Designing a minibinder against an alpha/beta hydrolase from Alphaproteobacteria

Target sequence: MRPAALDLPEHETEQDARPSRKQFVDIGGLDLAYVEIAGSEPPLVLVHGFTDTSRSFSLLVPYLAGRRLIMPDLRGHGASQAGEDCAVADFAEDIAGLIRRLRLDRPVLVGHSLGAMVSIALAARHPELIGGLVVVAGTLKTGFAPDHPLVAGVAALRDPIAPADPFYDWWHACGPGVPRAFLAAMAQDASAMPAARWRAILEEIRRTDLTAAARAVRVRTLIIAGACDPLFGEAHQQALAQALAGSRLVWAEHCGHNPHWEDPAFVAEAIVEMMPRLGE

Starting binder: SAREELEALIEEIMELIREGPRGRDNAALIDEFIDILYDFFELLATSPDDDEAYRRLLERLERLVS

This is the structural model for those sequences.
């Protein structure tokens, strides 16, 4: 009997417009792609969400000018190799491996959505590796029922997934200030992931409960929440704040699930307030 | 200076991108703009006084938006 992940098709589409900037690191049998911007210590490690890539932070980067940034592609996303496993803990160990291989000195983790769950798990499992935690549009557990629009939509996907698939009208719904070209590029990234991988990762996300892990986190923690987030609303953010002791919860008042797209200036300002000042 | 001209053009394009329906909506064009931004921030961090490097970035950006 073979694991379900072993049977997944590995359609690694070429990123023909983008390889010039991505670097690769072997974290012990898996090559991860990442983008690095030089800048001041400590580094920020920006961990993207489900179906995304390092591109997810591209609208945020200008507001973090002067800081060292590391933006990996999670396994099975973007230019990173797909592993056989795709649990939240597997993603967390990948990022821990990247931190070690790049010799990053106690970076601040910034995780969005799935990346927030990964970052919480990493902070709990390897507290010595990181200097701070930022949870953007995160959750301890999804609570998604079988008829939830994400679950139903992902179940209905068929390869090849078109970048114009109408599911993206829902999945990437956001305010009008987010450029259509950016959303088209995000849809291209998501469509490069085979439908079976969408389903496998979503099932692992649905199985995950980070309540105990979050209670073990000891580093300084900031929670950034979209006030209009249709996936992880107020009850999720209150549960995060209760579990992540001593954390600060801030609300991006007009944002949905992607505050780093919809109000990158606000998101960056909140992050910078927990970091050393530039030039001092 | 080339750096100051580049900063001004970047700010102008960021504002156009934020305007929504009238902004640029070609995925390849926004990717090239973002590459130019990343090169600019790298240059600020590593070689902030390299005026010729800023000039080359400015020329790339001007070609992109012409």
């Amino acid at each position: 009997m073979r694991p379900a992940a072993l049977d997944l098709p590995e359609h690694e589409t070429e990123q023909d417009a983008r390889p010039s900037r991505k670097q690769f690191v072997d974290i012990g049998g898996l090559d991860l792609a990442y983008v690095e911007i030089a800048g001041s210590e400590p580094p920020l490690v920006l961990v993207h969400g489900f179906t995304d890539t390092s591109r997810s932070f591209s609208l945020l980067v200008p507001y973090l000018a002067g800081r060292r940034l590391i933006m990996p592609d999670l396994r099975g996303h973007g230019a990173s190799q797909a592993g056989e496993d795709c649990a939240v803990a597997d993603f967390a160990e990948d990022i821990a491996g990247l931190i070690r291989r790049l010799r990053l000195d106690r970076p601040v983790l910034v995780g969005h959505s799935l990346g927030a769950m990964v970052s919480i798990a990493l902070a709990a499992r390897h507290p010595e590796l990181i200097g701070g935690l930022v949870v953007v549009a995160g959750t301890l557990k999804t609570g998604f029922a079988p008829d939830h629009p994400l679950v139903a939509g992902v179940a209905a996907l068929r390869d090849p997934i078109a970048p114009a698939d109408p599911f993206y009208d829902w999945w990437h719904a956001c305010g009008p200030g987010v450029p259509r070209a950016f959303l088209a590029a995000m849809a291209q990234d998501a469509s490069a992931m085979p439908a079976a991988r969408w389903r496998a990762i979503l099932e692992e996300i649905r199985r995950t409960d980070l309540t105990a892990a979050a209670r073990a986190v000891r580093v300084r923690t900031l929670i950034i929440a979209g006030a209009c987030d249709p996936l992880f609303g107020e009850a999720h953010q209150q549960a995060l704040a209760q579990a992540l002791a001593g954390s600060r919860l801030v609300w991006a008042e007009h944002c949905g699930h992607n505050p780093h797209w919809e109000d990158p200036a606000f998101v960056a300002e909140a992050i910078v307030e927990m970091m050393p000042r530039l030039g001092e | 200076s080339a750096r100051e001209e580049l900063e001004a053009l970047i700010e102008e394009i960021m504002e156009l991108i934020r305007e929504g329906p009238r902004g640029r909506d070609n995925a390849a064009l926004i990717d090239e703009f973002i590459d130019i931004l990343y090169d600019f921030f790298e240059l600020l961090a590593t070689s902030p006084d390299d005026d010729e490097a800023y000039r080359r970035l400015l020329e790339r950006l001007e070609r992109l938006v012409s």

All structures here are computed, and every effect on binding is a model's judgment of the predicted interface rather than a measurement.

The first design makes the binder mutations R18Q+D31Y+F41V+E42H, and predicted affinity decreases. Originally, R18 hydrogen-bonds to target Y63, D31 forms a salt bridge with target R55, F41 rests against target V61, P62 and A65, and E42 hydrogen-bonds to the backbone of target A38. The variant has no reliable pose, so the blame cannot be apportioned.

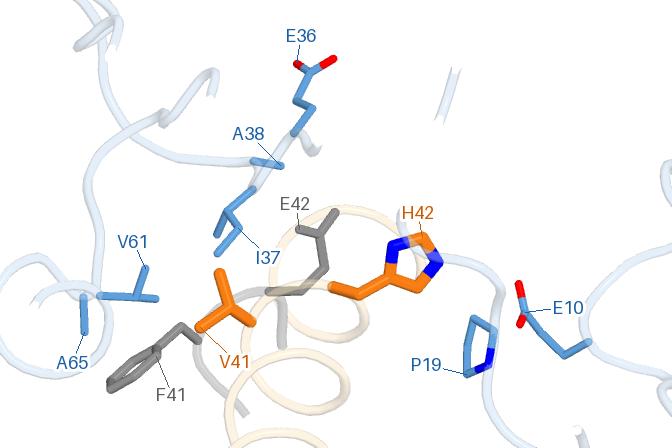
F41V+E42H near target I37, A38, V61 and A65, with old side chains gray, new ones orange and target residues blue. In every panel, a dashed line is a polar contact in that particular model; a bond that most other predictions lack is treated as absent in the text.

With I17V+Y38M, computed binding goes down sharply. In the starting binder, I17 lies against target P179, while Y38 nestles among target R21, V35, I37 and V61. Shortening one side chain and removing the other's ring plausibly weakens this packing, though the model cannot place the variant with confidence.

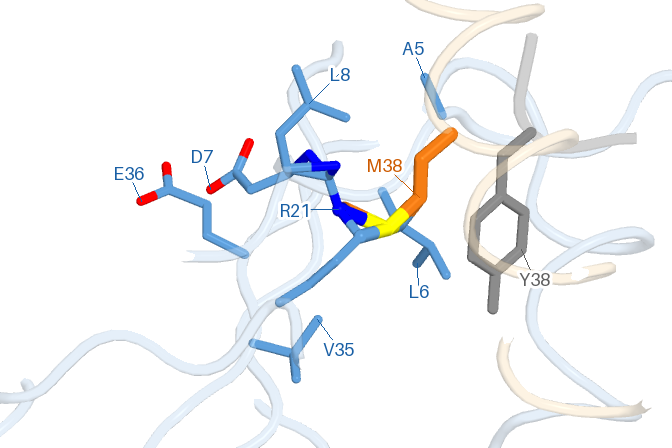
Y38M with target R21, V35 and E36.

D31E+D35E comes out behind in the prediction. Both binder positions stay acidic but gain a methylene group. D31 pairs with target R55, and D35 only grazes target S20 and R21. The new pose is uncertain, but preserving charge is evidently not enough.

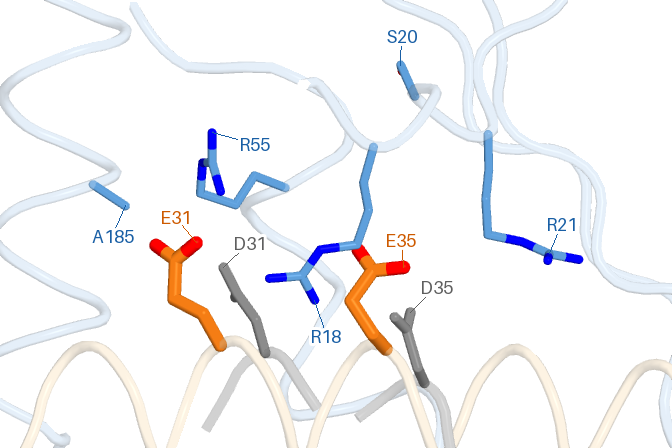
D31E+D35E with target R18, S20, R21 and R55.

D25F+T46P is predicted to impair binding. Binder D25 sits against target R180, and T46 brushes target A38. Phenylalanine removes a negative charge beside an arginine, and proline can disrupt helix 2. Either could matter, and no dependable pose emerges.

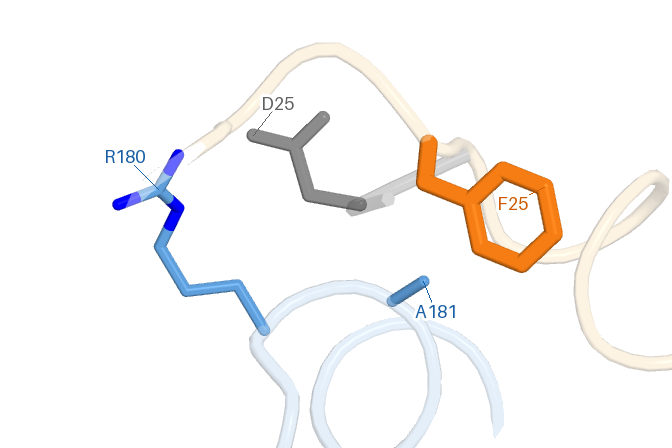
D25F, overlaid on the earlier pose, with target R180 and A181.

With P21A+D25R, the modelled interaction gets weaker, again without a trustworthy pose. Binder P21, in the loop, makes only slight contact with target R180, where D25 also rests. Both replacements of D25 remove its charge, which may be useful here, but neither is tested alone.

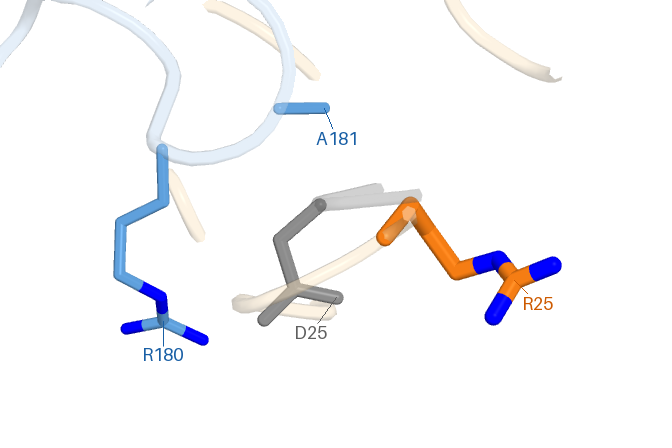
D25R, overlaid on the earlier pose, with target R180 and A181.

R24Y+A27V+I34V+D39Q leaves predicted affinity about the same. Binder V27 extends alanine's contact with target A185 to A184 and Q188, while positions 24 and 34 keep their partners. Q39 gives up the salt bridge to target R21, but binder E42 forms one as the pose shifts, and binder R18 loses its hydrogen bond to target Y63. Gains and losses may cancel, and the starting binder remains the working design.

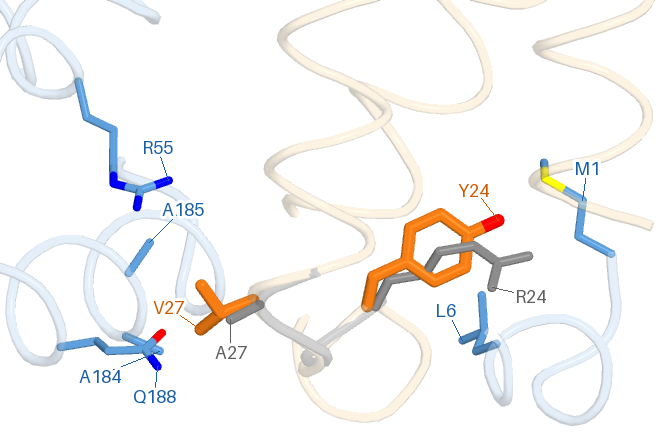
A27V and R24Y near target A184, A185 and Q188, with the old binder overlaid on the new pose.

With I34F+E42D, predicted affinity increases greatly. Binder I34 contacts target S58, and the larger phenylalanine also reaches L59, a natural hydrophobic partner. D42 keeps the hydrogen bond to the backbone of target A38 and adds a salt bridge to target R21. The pose shifts, bringing binder D35 against that arginine too. Either mutation could be responsible, and both enter the working design.

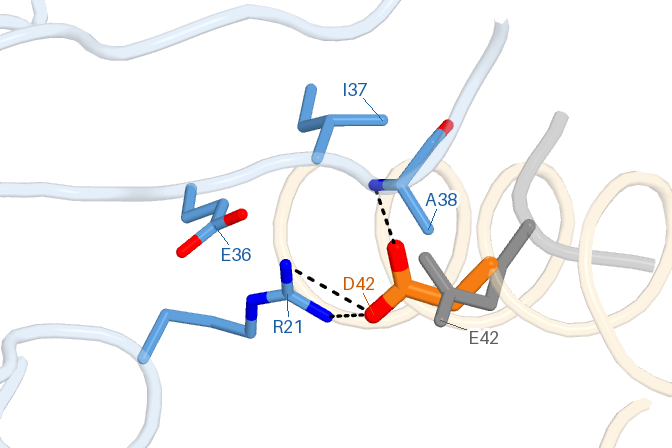
E42D with target R21, E36, I37 and A38.

F34H+D35G comes out far behind the working design in the prediction. Binder H34 retains target S58 but loses L59. G35 forfeits aspartate's salt bridge to target R18 and most of its contact with target R21, and glycine may also loosen the helix. In the shifted pose, binder Y38 loses a hydrogen bond to target S58.

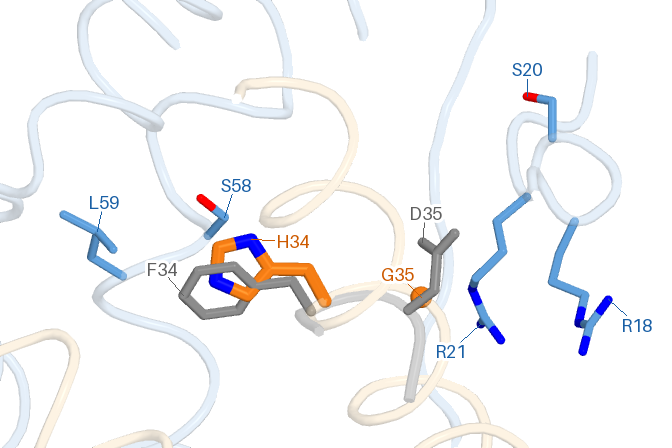
F34H+D35G with target R18, R21, S58 and L59.

A27V+L29F is predicted to improve binding. Binder A27 now only skims target A181, A184 and Q188, whereas valine settles against A184, A185 and Q188. This extra packing is the likeliest explanation, since F29 loses leucine's contact with target L8 and finds no steady replacement. Binder I30 also leaves target F182, and binder R60 comes near the like-charged target R18. Both mutations are carried forward.

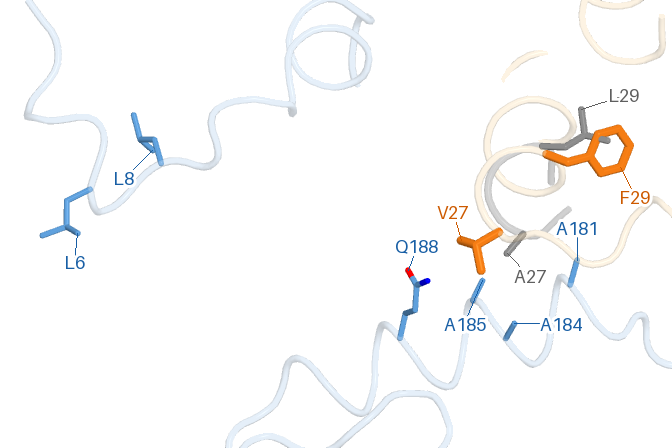
A27V+L29F with target L8, A184, A185 and Q188.

With F34L+T46A, computed binding goes down steeply. Binder L34 is still hydrophobic, but contacts target S58 without reaching L59. A46 drops threonine's slight contact with target A38, and binder Y38 loses target M71. The reduced packing may contribute, although F34L is not isolated.

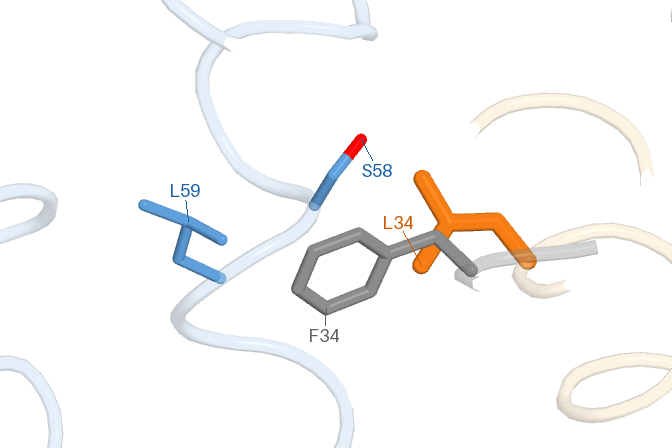
F34L with target S58 and L59.

With I30D+F34T, the modelled interaction gets much weaker. Binder D30 trades isoleucine's packing on target A181 for a marginal contact with target R55, and T34 scarcely reaches target S58. The pose shifts, and binder V27 loses target A184, A185 and Q188. Two smaller, polar side chains probably leave this face of helix 2 poorly supported.

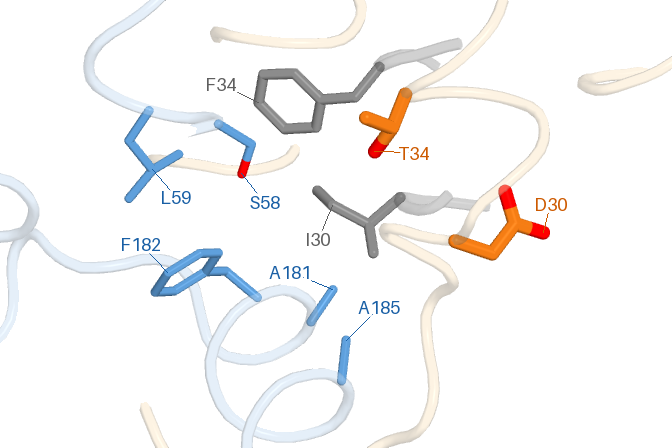
I30D+F34T with target S58, L59, A181 and F182.

F34Q+D39E is predicted to impair binding. Binder Q34 keeps target S58 but not L59, and E39, despite its charge, loses aspartate's salt bridge to target R21. Binder Y38 now leans on target S58 without hydrogen-bonding to it, and binder V27 slips off target Q188.

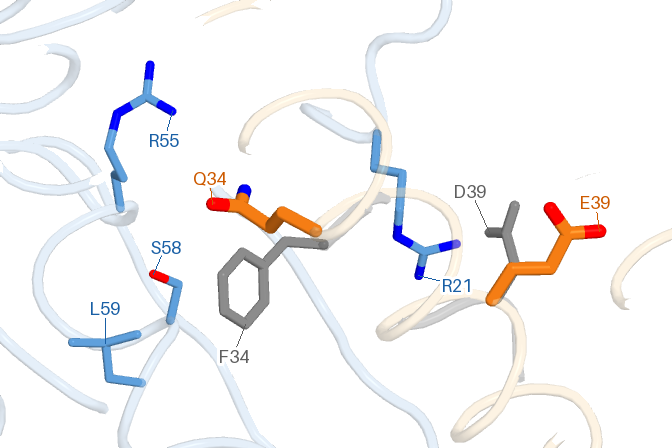
F34Q+D39E with target R21, S58 and L59.

I17L+F34H leaves computed binding essentially unchanged, and the working design stays. Binder H34 again loses target L59, and binder Y38 its hydrogen bond. However, L17 keeps target P179 and adds L8, while binder I30 regains target F182 and binder N26 meets target E12. These gains may compensate, or histidine's flat ring may substitute adequately. The result points toward D35G as the earlier liability, though the backgrounds differ.

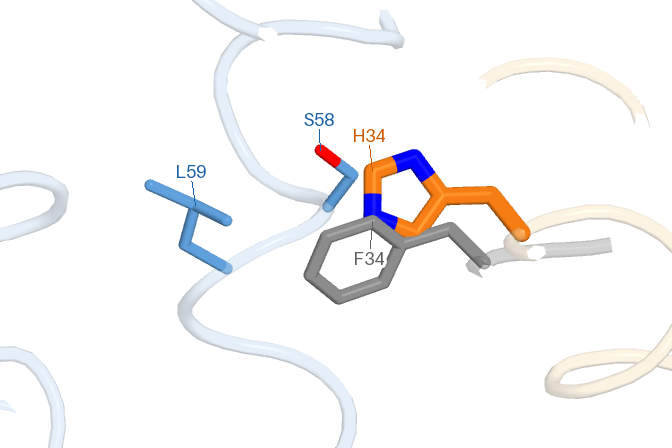
F34H with target S58 and L59.

R22G+G23D+N26S+L37M comes out ahead in the prediction and becomes the working design. In the binder's loop, G22 lightly touches target R180, A181 and A184, where arginine had no steady contact, and position 23 still has none. S26 and M37 keep their predecessors' partners, target A181 and P62 respectively. As the pose shifts, binder I30 recovers target F182 and binder V27 loses target Q188. The loop may fit better, but the contacts do not clearly explain the gain.

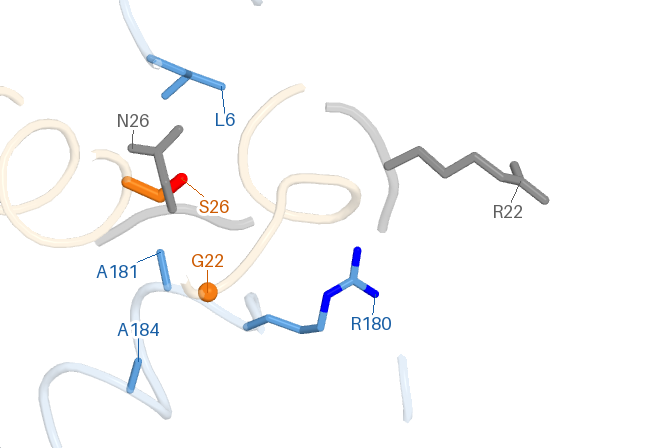
N26S and R22G with target R180, A181 and A184.

The best design overall combines I34F+E42D, A27V+L29F and R22G+G23D+N26S+L37M. It has a confidently modelled interface and is predicted to bind far better than the starting binder.

Final binder: SAREELEALIEEIMELIREGPGDRDSVAFIDEFFDIMYDFFDLLATSPDDDEAYRRLLERLERLVS

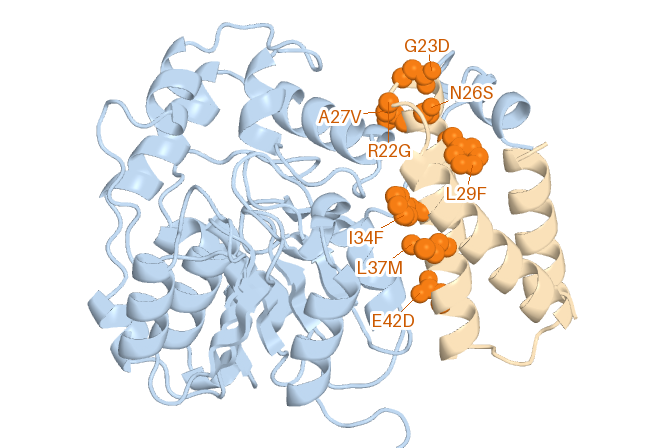
The final complex, with the target pale blue, the binder pale orange and side chains that differ from the start as orange spheres.

For this target, the predictions favor a hydrophobic face along binder helix 2. V27 and I30 cover target A181, F182, A184 and A185, and F34 spans target S58 and L59. Y38 contacts target R21, V35, I37, V61 and M71 and hydrogen-bonds to S58, while M37 and F41 meet target P62. From helix 1, I17 covers target P179, and the backbone of binder E19 and G20 hydrogen-bonds to target R180.

They also favor acidic side chains facing the target's arginines: binder D31 at R55, E32 at R18, and D35, D39 and D42 at R21. Mutations are always tested in groups, so individual preferences remain inferences. With that caution, the predictions argue against nonaromatic replacements for F34, Y38 or F41, a charge at position 30, glycine or proline within helix 2, removing the acid at 25, and lengthening the aspartates at 31, 35 or 39.